Student: The target is actin-related protein 2/3 complex subunit 5 from Hydroidolina: MSKSSHSTNFRAVDIDELDEERYQDDANDVPTQIGPDENEIQNLLNVKKTAEALKLLLEQPPFNAGAPEKARVFQLMVRVLSQTKSTEIDSIVQQLSQTQVDTLLKYIYKGFNEPTDSLCGVLLNWHEKVFAATGLGGIMRVMTSRTSV

The starting design is a 92-residue minibinder: SEKLKKQLKPVHKKAKELLKRIEKLAKKYSGDPKVKKVLKAFVNQFSIFSDAFKSGDYEAAKKALEKFFYIMIALLRAIDKYIKELKKKKNN

Predicted structure:
């Protein structure tokens, strides 16, 4: 895949990691919809209640959902994160509980997993404020968590 | 120190995965000299973290990991700035 990720100036060291078996949820084990409806989120955004839209998405993270529901909720999260004014991000992050910040950070790293040009700046702004709020500890908690969005 | 080792081992694996994904994004924009320079620093910082972890210096590894994420922010900012510059040229 990525040839330039290693070897040129520095060692590309194989670490003792292997493909970690991800929880691959069976889509039929859980109701098809766990997170809020698109209409609920859009209505909140239309009246500029961005923090409320974010908190609604963070309330019931789709840890046990199948891939289609996780993708649906992620798209709603991206919309909320993208439509939040950058000047409001710090204040919103400070309203969140530690659990909500950890969940938000999971979505941020999911976005970095398949990053797009337009999403890069949005995720950067959120990551910067979340990292300022939690330090390395929050990142480590999220990276070692067994639950995924 | 044993507690820190247990914390850092799975983080090392996940940080390597993150490195690969961010590097893939950054390569799309490595025609910009700033993006290229910061990408090189980003890759190098992971190596510093990984070497410290493998040598058992877990306090140094933790510090290196923190710097790794700071450099990641700088890299993403360089990419975002370059994308915005490309959009301005397109509009002009």

How does it sit?

Tutor: All structures here are computed, and the outcomes are judged from those models rather than measured. Binder helices 1 and 3 lie across a largely hydrophobic target surface, from L136, M140 and M143 past F112 and L124 to P115 and D117. Residues numbered above 100 are the target's, and all mutations are in the binder.

Student: The first trial is L25F, in helix 1, where the leucine packs on P115 and C120. How well does this bind?

Tutor: Probably far better than before, so it becomes the baseline. The pose shifts, F25 lies against P115 and T116, and binder F69 and M72 reach Y109. An aromatic face plausibly suits the proline ring in this target loop.

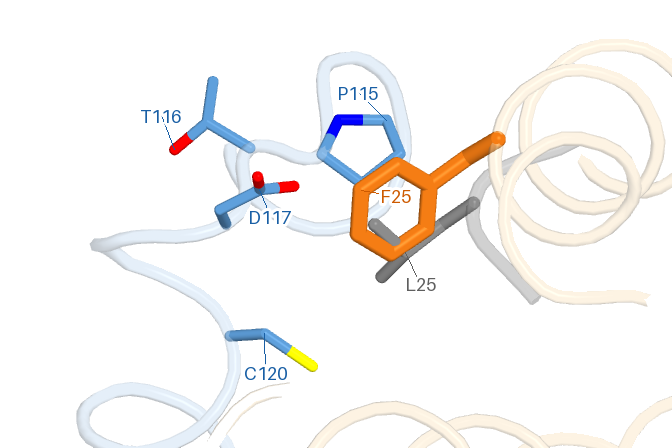
L25F beside target P115, T116, D117 and C120, with the old side chain gray, the new one orange and target residues blue. The close-ups each come from a single predicted structure, whose polar contacts are dashed; only those that persist from model to model count as bonds in the text.

Student: Nearby, I22 rests on F112. What is I22L likely to do to binding?

Tutor: Likely nothing, so I22 stays. Leucine meets P115 instead, apparently trading one hydrophobic contact for another.

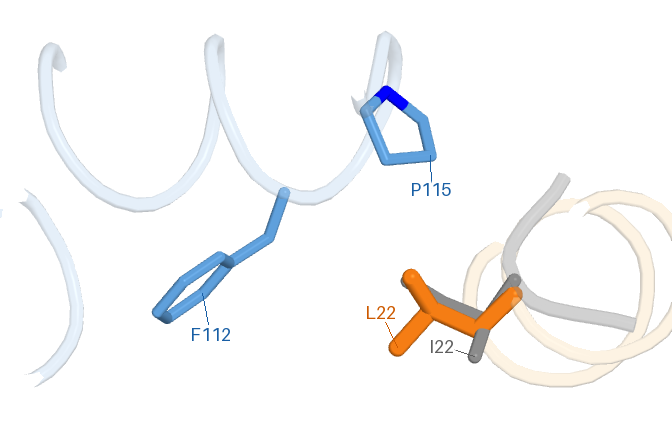
I22L with target F112 and P115.

Student: E17, in helix 1, only grazes N113. How does E17P compare with the baseline?

Tutor: It probably matches it, and is not kept. Proline also grazes N113, while binder K14 gains hydrogen bonds to the backbone of M143 and S145. Proline usually strains a helix, but no net cost shows here.

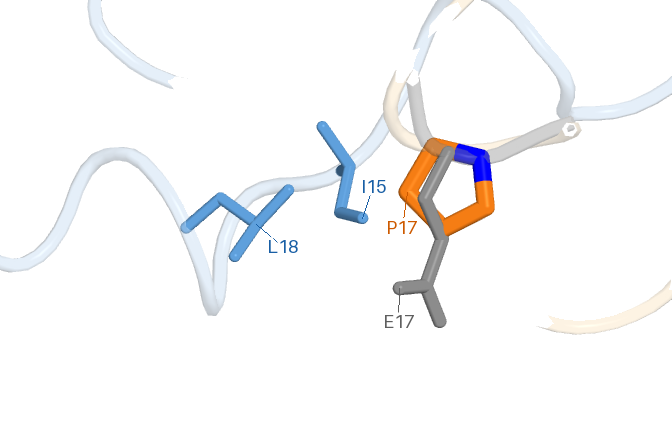
E17P with target I15 and L18, the old binder laid onto the new pose.

Student: V11, in helix 1, packs on M140. Does V11F make a better or worse binder?

Tutor: A far worse one, by prediction. The ring touches I139, M140, M143 and T144, but binder L18 loses F112. The extra bulk may lever the helix out of place.

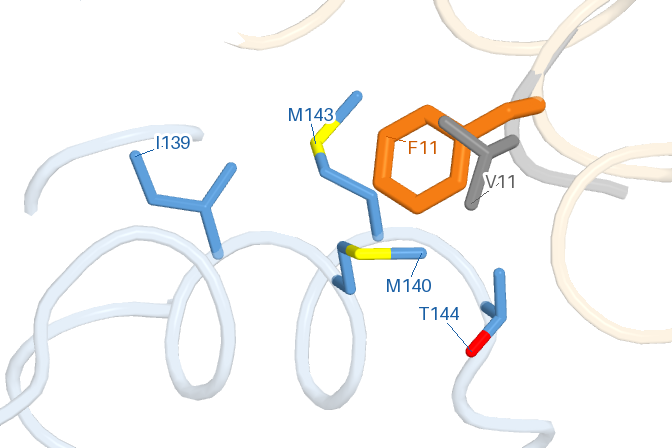
V11F with target I139, M140, M143 and T144, the old binder laid onto the new pose.

Student: Next come L18N, F69I and I83N together. L18 touches Y109, F112 and N113; in helix 3, F69 touches Y109, L136, I139 and M143, and I83 touches D117. Stronger or weaker candidate?

Tutor: Much weaker, the model suggests. Both asparagines hardly reach the target, and I69 keeps only I139. Lost hydrophobic packing is a likely cause, though no single mutation can be blamed.

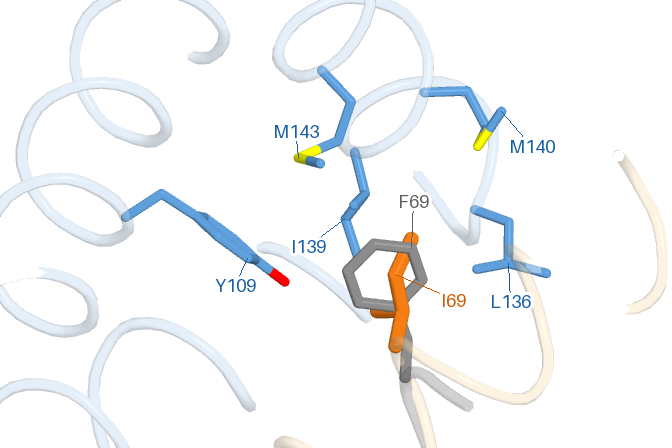
F69I with target Y109, L136, I139, M140 and M143.

Student: Do L18F, F25V and R77H together weaken or strengthen the association? L18 is as before, F25 covers P115 and T116, and R77, in helix 3, leans on L124.

Tutor: They are predicted to weaken it greatly. F18 meets Y109 and M143, V25 keeps only P115, and H77 stays on L124. The pose shifts, and binder Y29 loses its hydrogen bond to D117. Losing the ring at 25 may contribute, but is not isolated here.

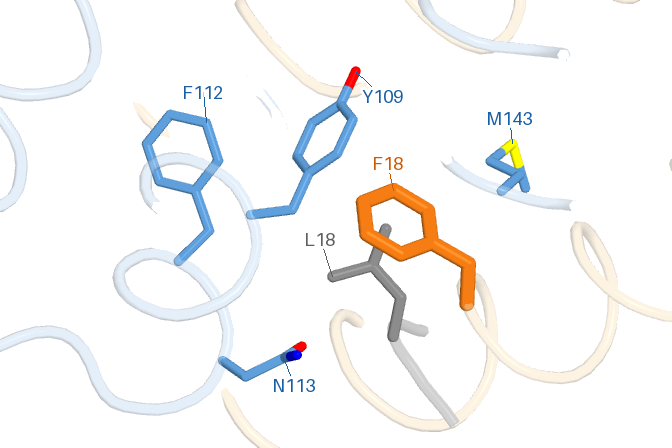
L18F with target Y109, F112, N113 and M143.

Student: K14 packs on M143, E66 brushes L136, and R77 rests on L124. After K14I, E66Q and R77I, how well does it bind?

Tutor: Probably about as well as before, so the baseline stands. In a shifted pose, I14 nearly leaves M143, Q66 packs on L136 and M140, and I77 holds L124. Gains and losses may cancel.

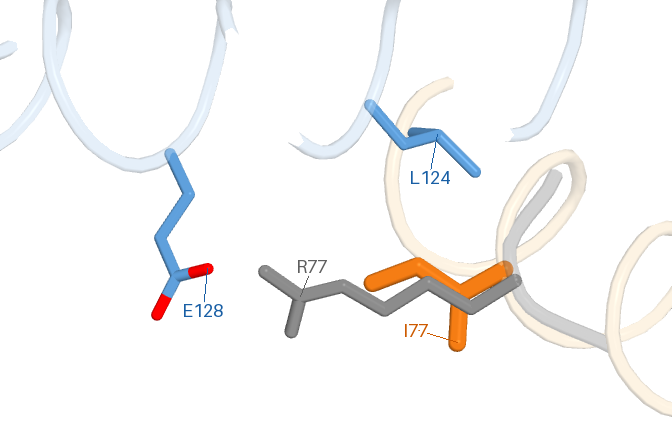
R77I with target L124 and E128.

Student: Q7, early in helix 1, now just skims T144. What is Q7D likely to do?

Tutor: Likely enhance binding, and it joins the baseline. Aspartate still only skims T144, but binder V11 now packs there, and K14 hydrogen-bonds to the backbone of M143 and S145. The benefit seems indirect, though E17P gained those same bonds without improving.

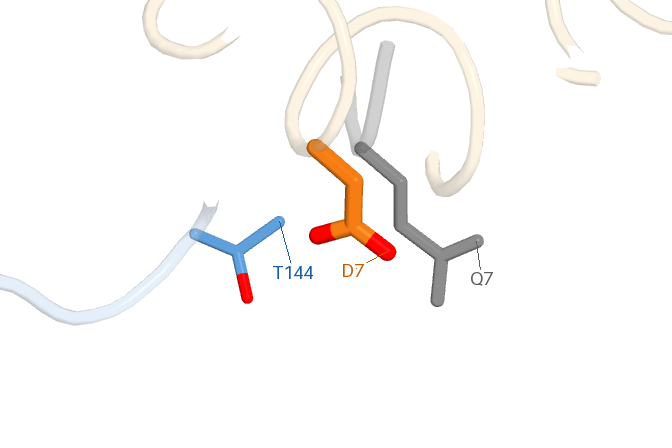
Q7D with target T144.

Student: V11 packs on M143 and T144, A15 brushes M143, and R21 lies on N113. How does V11Y with A15R and R21E compare?

Tutor: It probably falls far below the baseline. The model cannot place this variant reliably, so its contacts are unknown. Crowding at 11 would fit the V11F result, but either other mutation could matter.

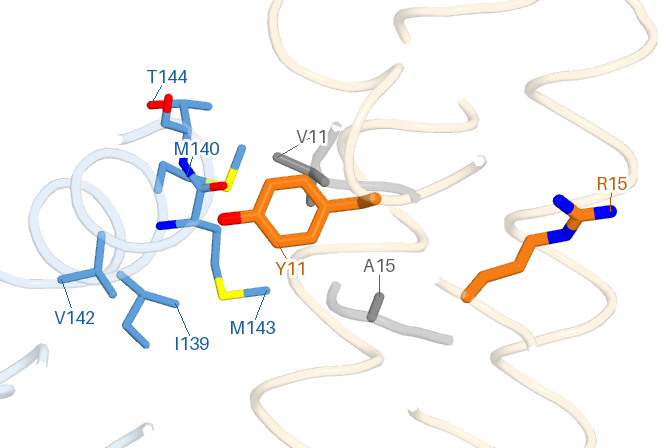
V11Y and A15R with target I139, M140, V142, M143 and T144, the variant laid onto the earlier design's pose.

Student: And R21F alone, replacing that arginine on N113? Better or worse?

Tutor: Far worse, by prediction. Phenylalanine still packs on N113, while K14 loses its backbone hydrogen bonds. This polar edge may prefer arginine, but the contacts do not fully explain the drop.

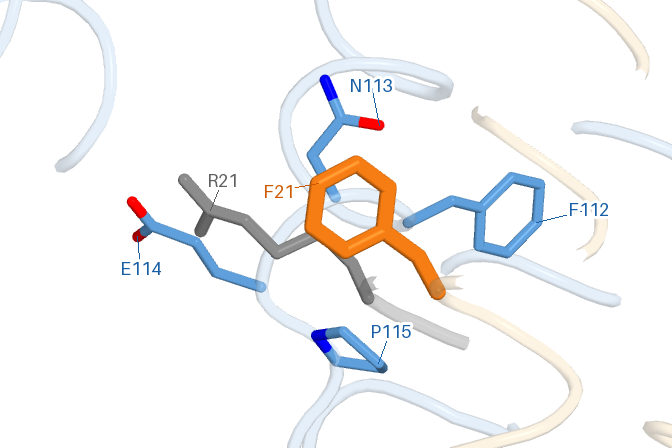
R21F with target F112, N113, E114 and P115.

Student: Now E17H, L18V and I73N. E17 grazes N113; L18 touches Y109, F112, N113 and M143; I73, in helix 3, touches F112, L124 and H127. Stronger or weaker?

Tutor: Stronger, the model suggests, and all three enter the baseline. H17 hydrogen-bonds to N113, and V18 keeps only Y109. N73 hydrogen-bonds to H127 and packs on L124 and E128. Well-matched polar partners may outweigh the lost packing, though the credit cannot be divided.

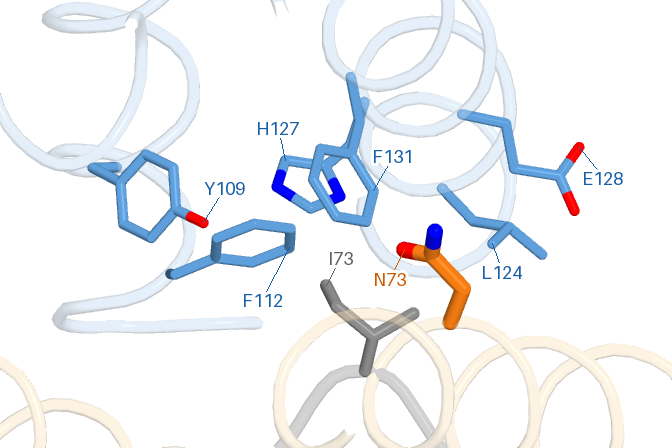
I73N with target Y109, F112, L124, H127, E128 and F131.

Student: K14 rests on M143, F25 now spans P115, T116, D117 and C120, and I79, in helix 3, touches C120. Do K14R, F25K and I79L weaken or strengthen the association?

Tutor: They are expected to weaken it sharply. R14 keeps M143, and K25 forms a salt bridge with D117 and a hydrogen bond to the E114 backbone. However, L79 has no lasting contact, and binder L76 loses C120. The polar gains seemingly cannot replace the packing around the loop.

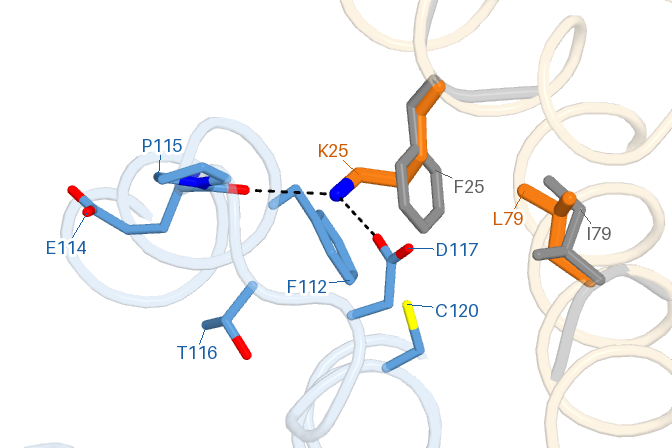
F25K and I79L with target F112, E114, P115, T116, D117 and C120, the old binder laid onto the new pose.

Student: With only F25I changing that ring on the loop, how well does it bind?

Tutor: Probably far less well. Isoleucine keeps P115 and C120 but loses T116 and D117, and binder M72 leaves Y109. Together with L25F, this suggests that the position needs a broad ring, beyond mere hydrophobicity.

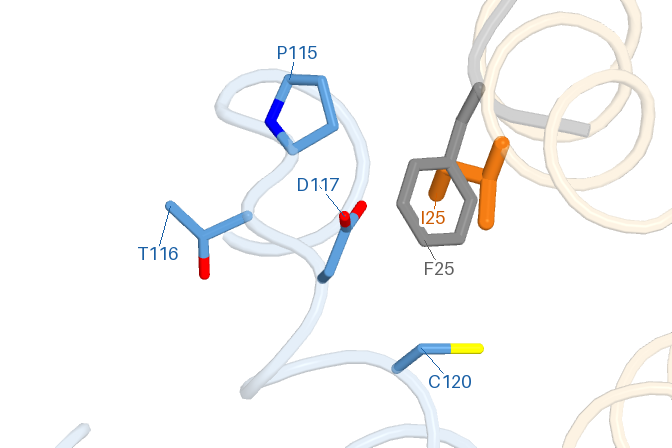
F25I with target P115, T116, D117 and C120.

Student: D7 sits at the fringe of M140 and T144. What is D7Y likely to do?

Tutor: Likely nothing, so D7 remains. Tyrosine packs on both, but extra contact at this rim apparently adds little.

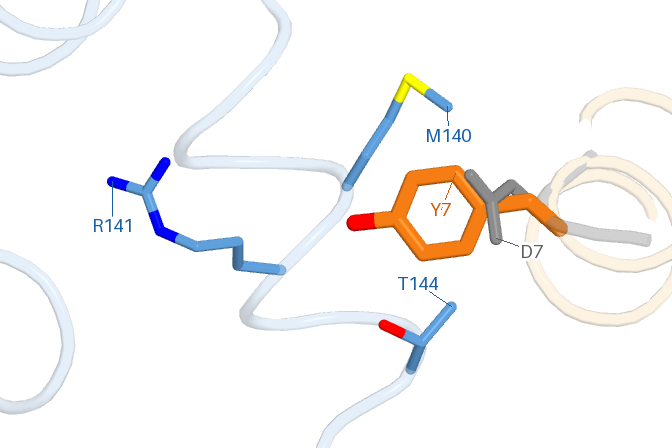
D7Y with target M140, R141 and T144.

Student: Y29, in helix 1, hydrogen-bonds to D117. How does Y29N compare with the baseline?

Tutor: It probably matches it, and Y29 stays. The shorter asparagine scarcely reaches D117, so that bond seems dispensable, perhaps because water can replace it.

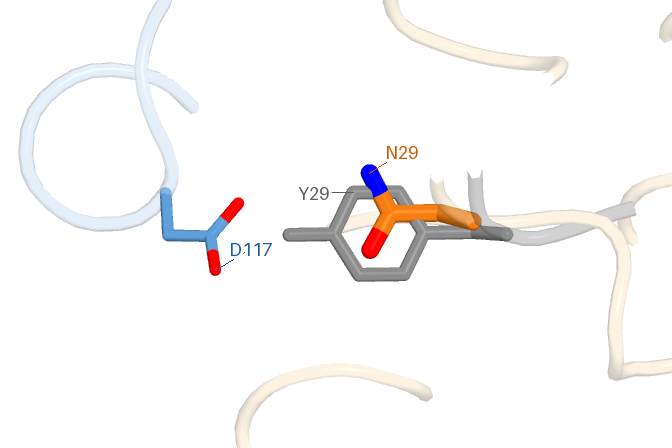
Y29N with target D117, the old binder laid onto the new pose.

Student: F69 touches Y109, F131, L136, I139 and M143. Does F69L make a better or worse binder?

Tutor: Neither; predicted binding stays comparable, and F69 is retained. Leucine keeps F131 and I139, while binder L65 regains M140, which may compensate.

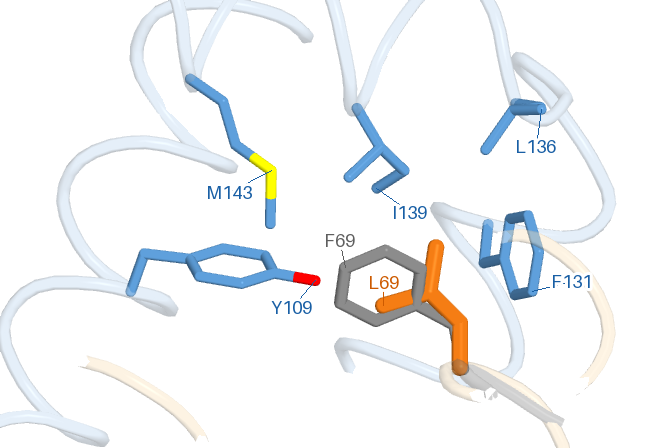
F69L with target Y109, F131, L136, I139 and M143.

Student: Which design is best overall?

Tutor: The one carrying Q7D, E17H, L18V, L25F and I73N. Its interface is confidently modelled, and it is predicted to bind far better than the start: SEKLKKDLKPVHKKAKHVLKRIEKFAKKYSGDPKVKKVLKAFVNQFSIFSDAFKSGDYEAAKKALEKFFYIMNALLRAIDKYIKELKKKKNN

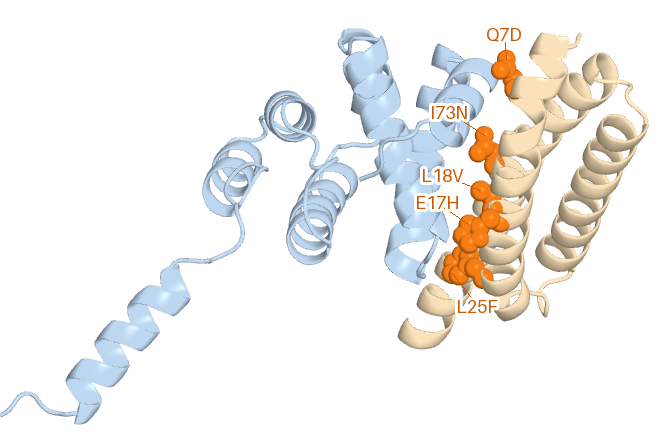
The final complex, with the target pale blue, the binder pale orange and side chains that differ from the start as orange spheres.

Student: So what does this target want from a binder?

Tutor: Most clearly, the predictions favor phenylalanine at binder position 25, against the P115 loop. They also favor a compact valine at 11 beside M140 and M143, arginine at 21 beside N113, and aspartate over glutamine at 7. H17, V18 and N73 are favored as a set, supplying hydrogen bonds to N113 and H127.

Binder I22, M72 and L76 pack around F112, while phenylalanine or leucine at 69 covers F131 and I139. Positions 22 and 29 tolerate some change. The models argue against aromatic rings at 11 or 21, giving up the ring at 25, and removing several hydrophobic contacts without well-placed replacements.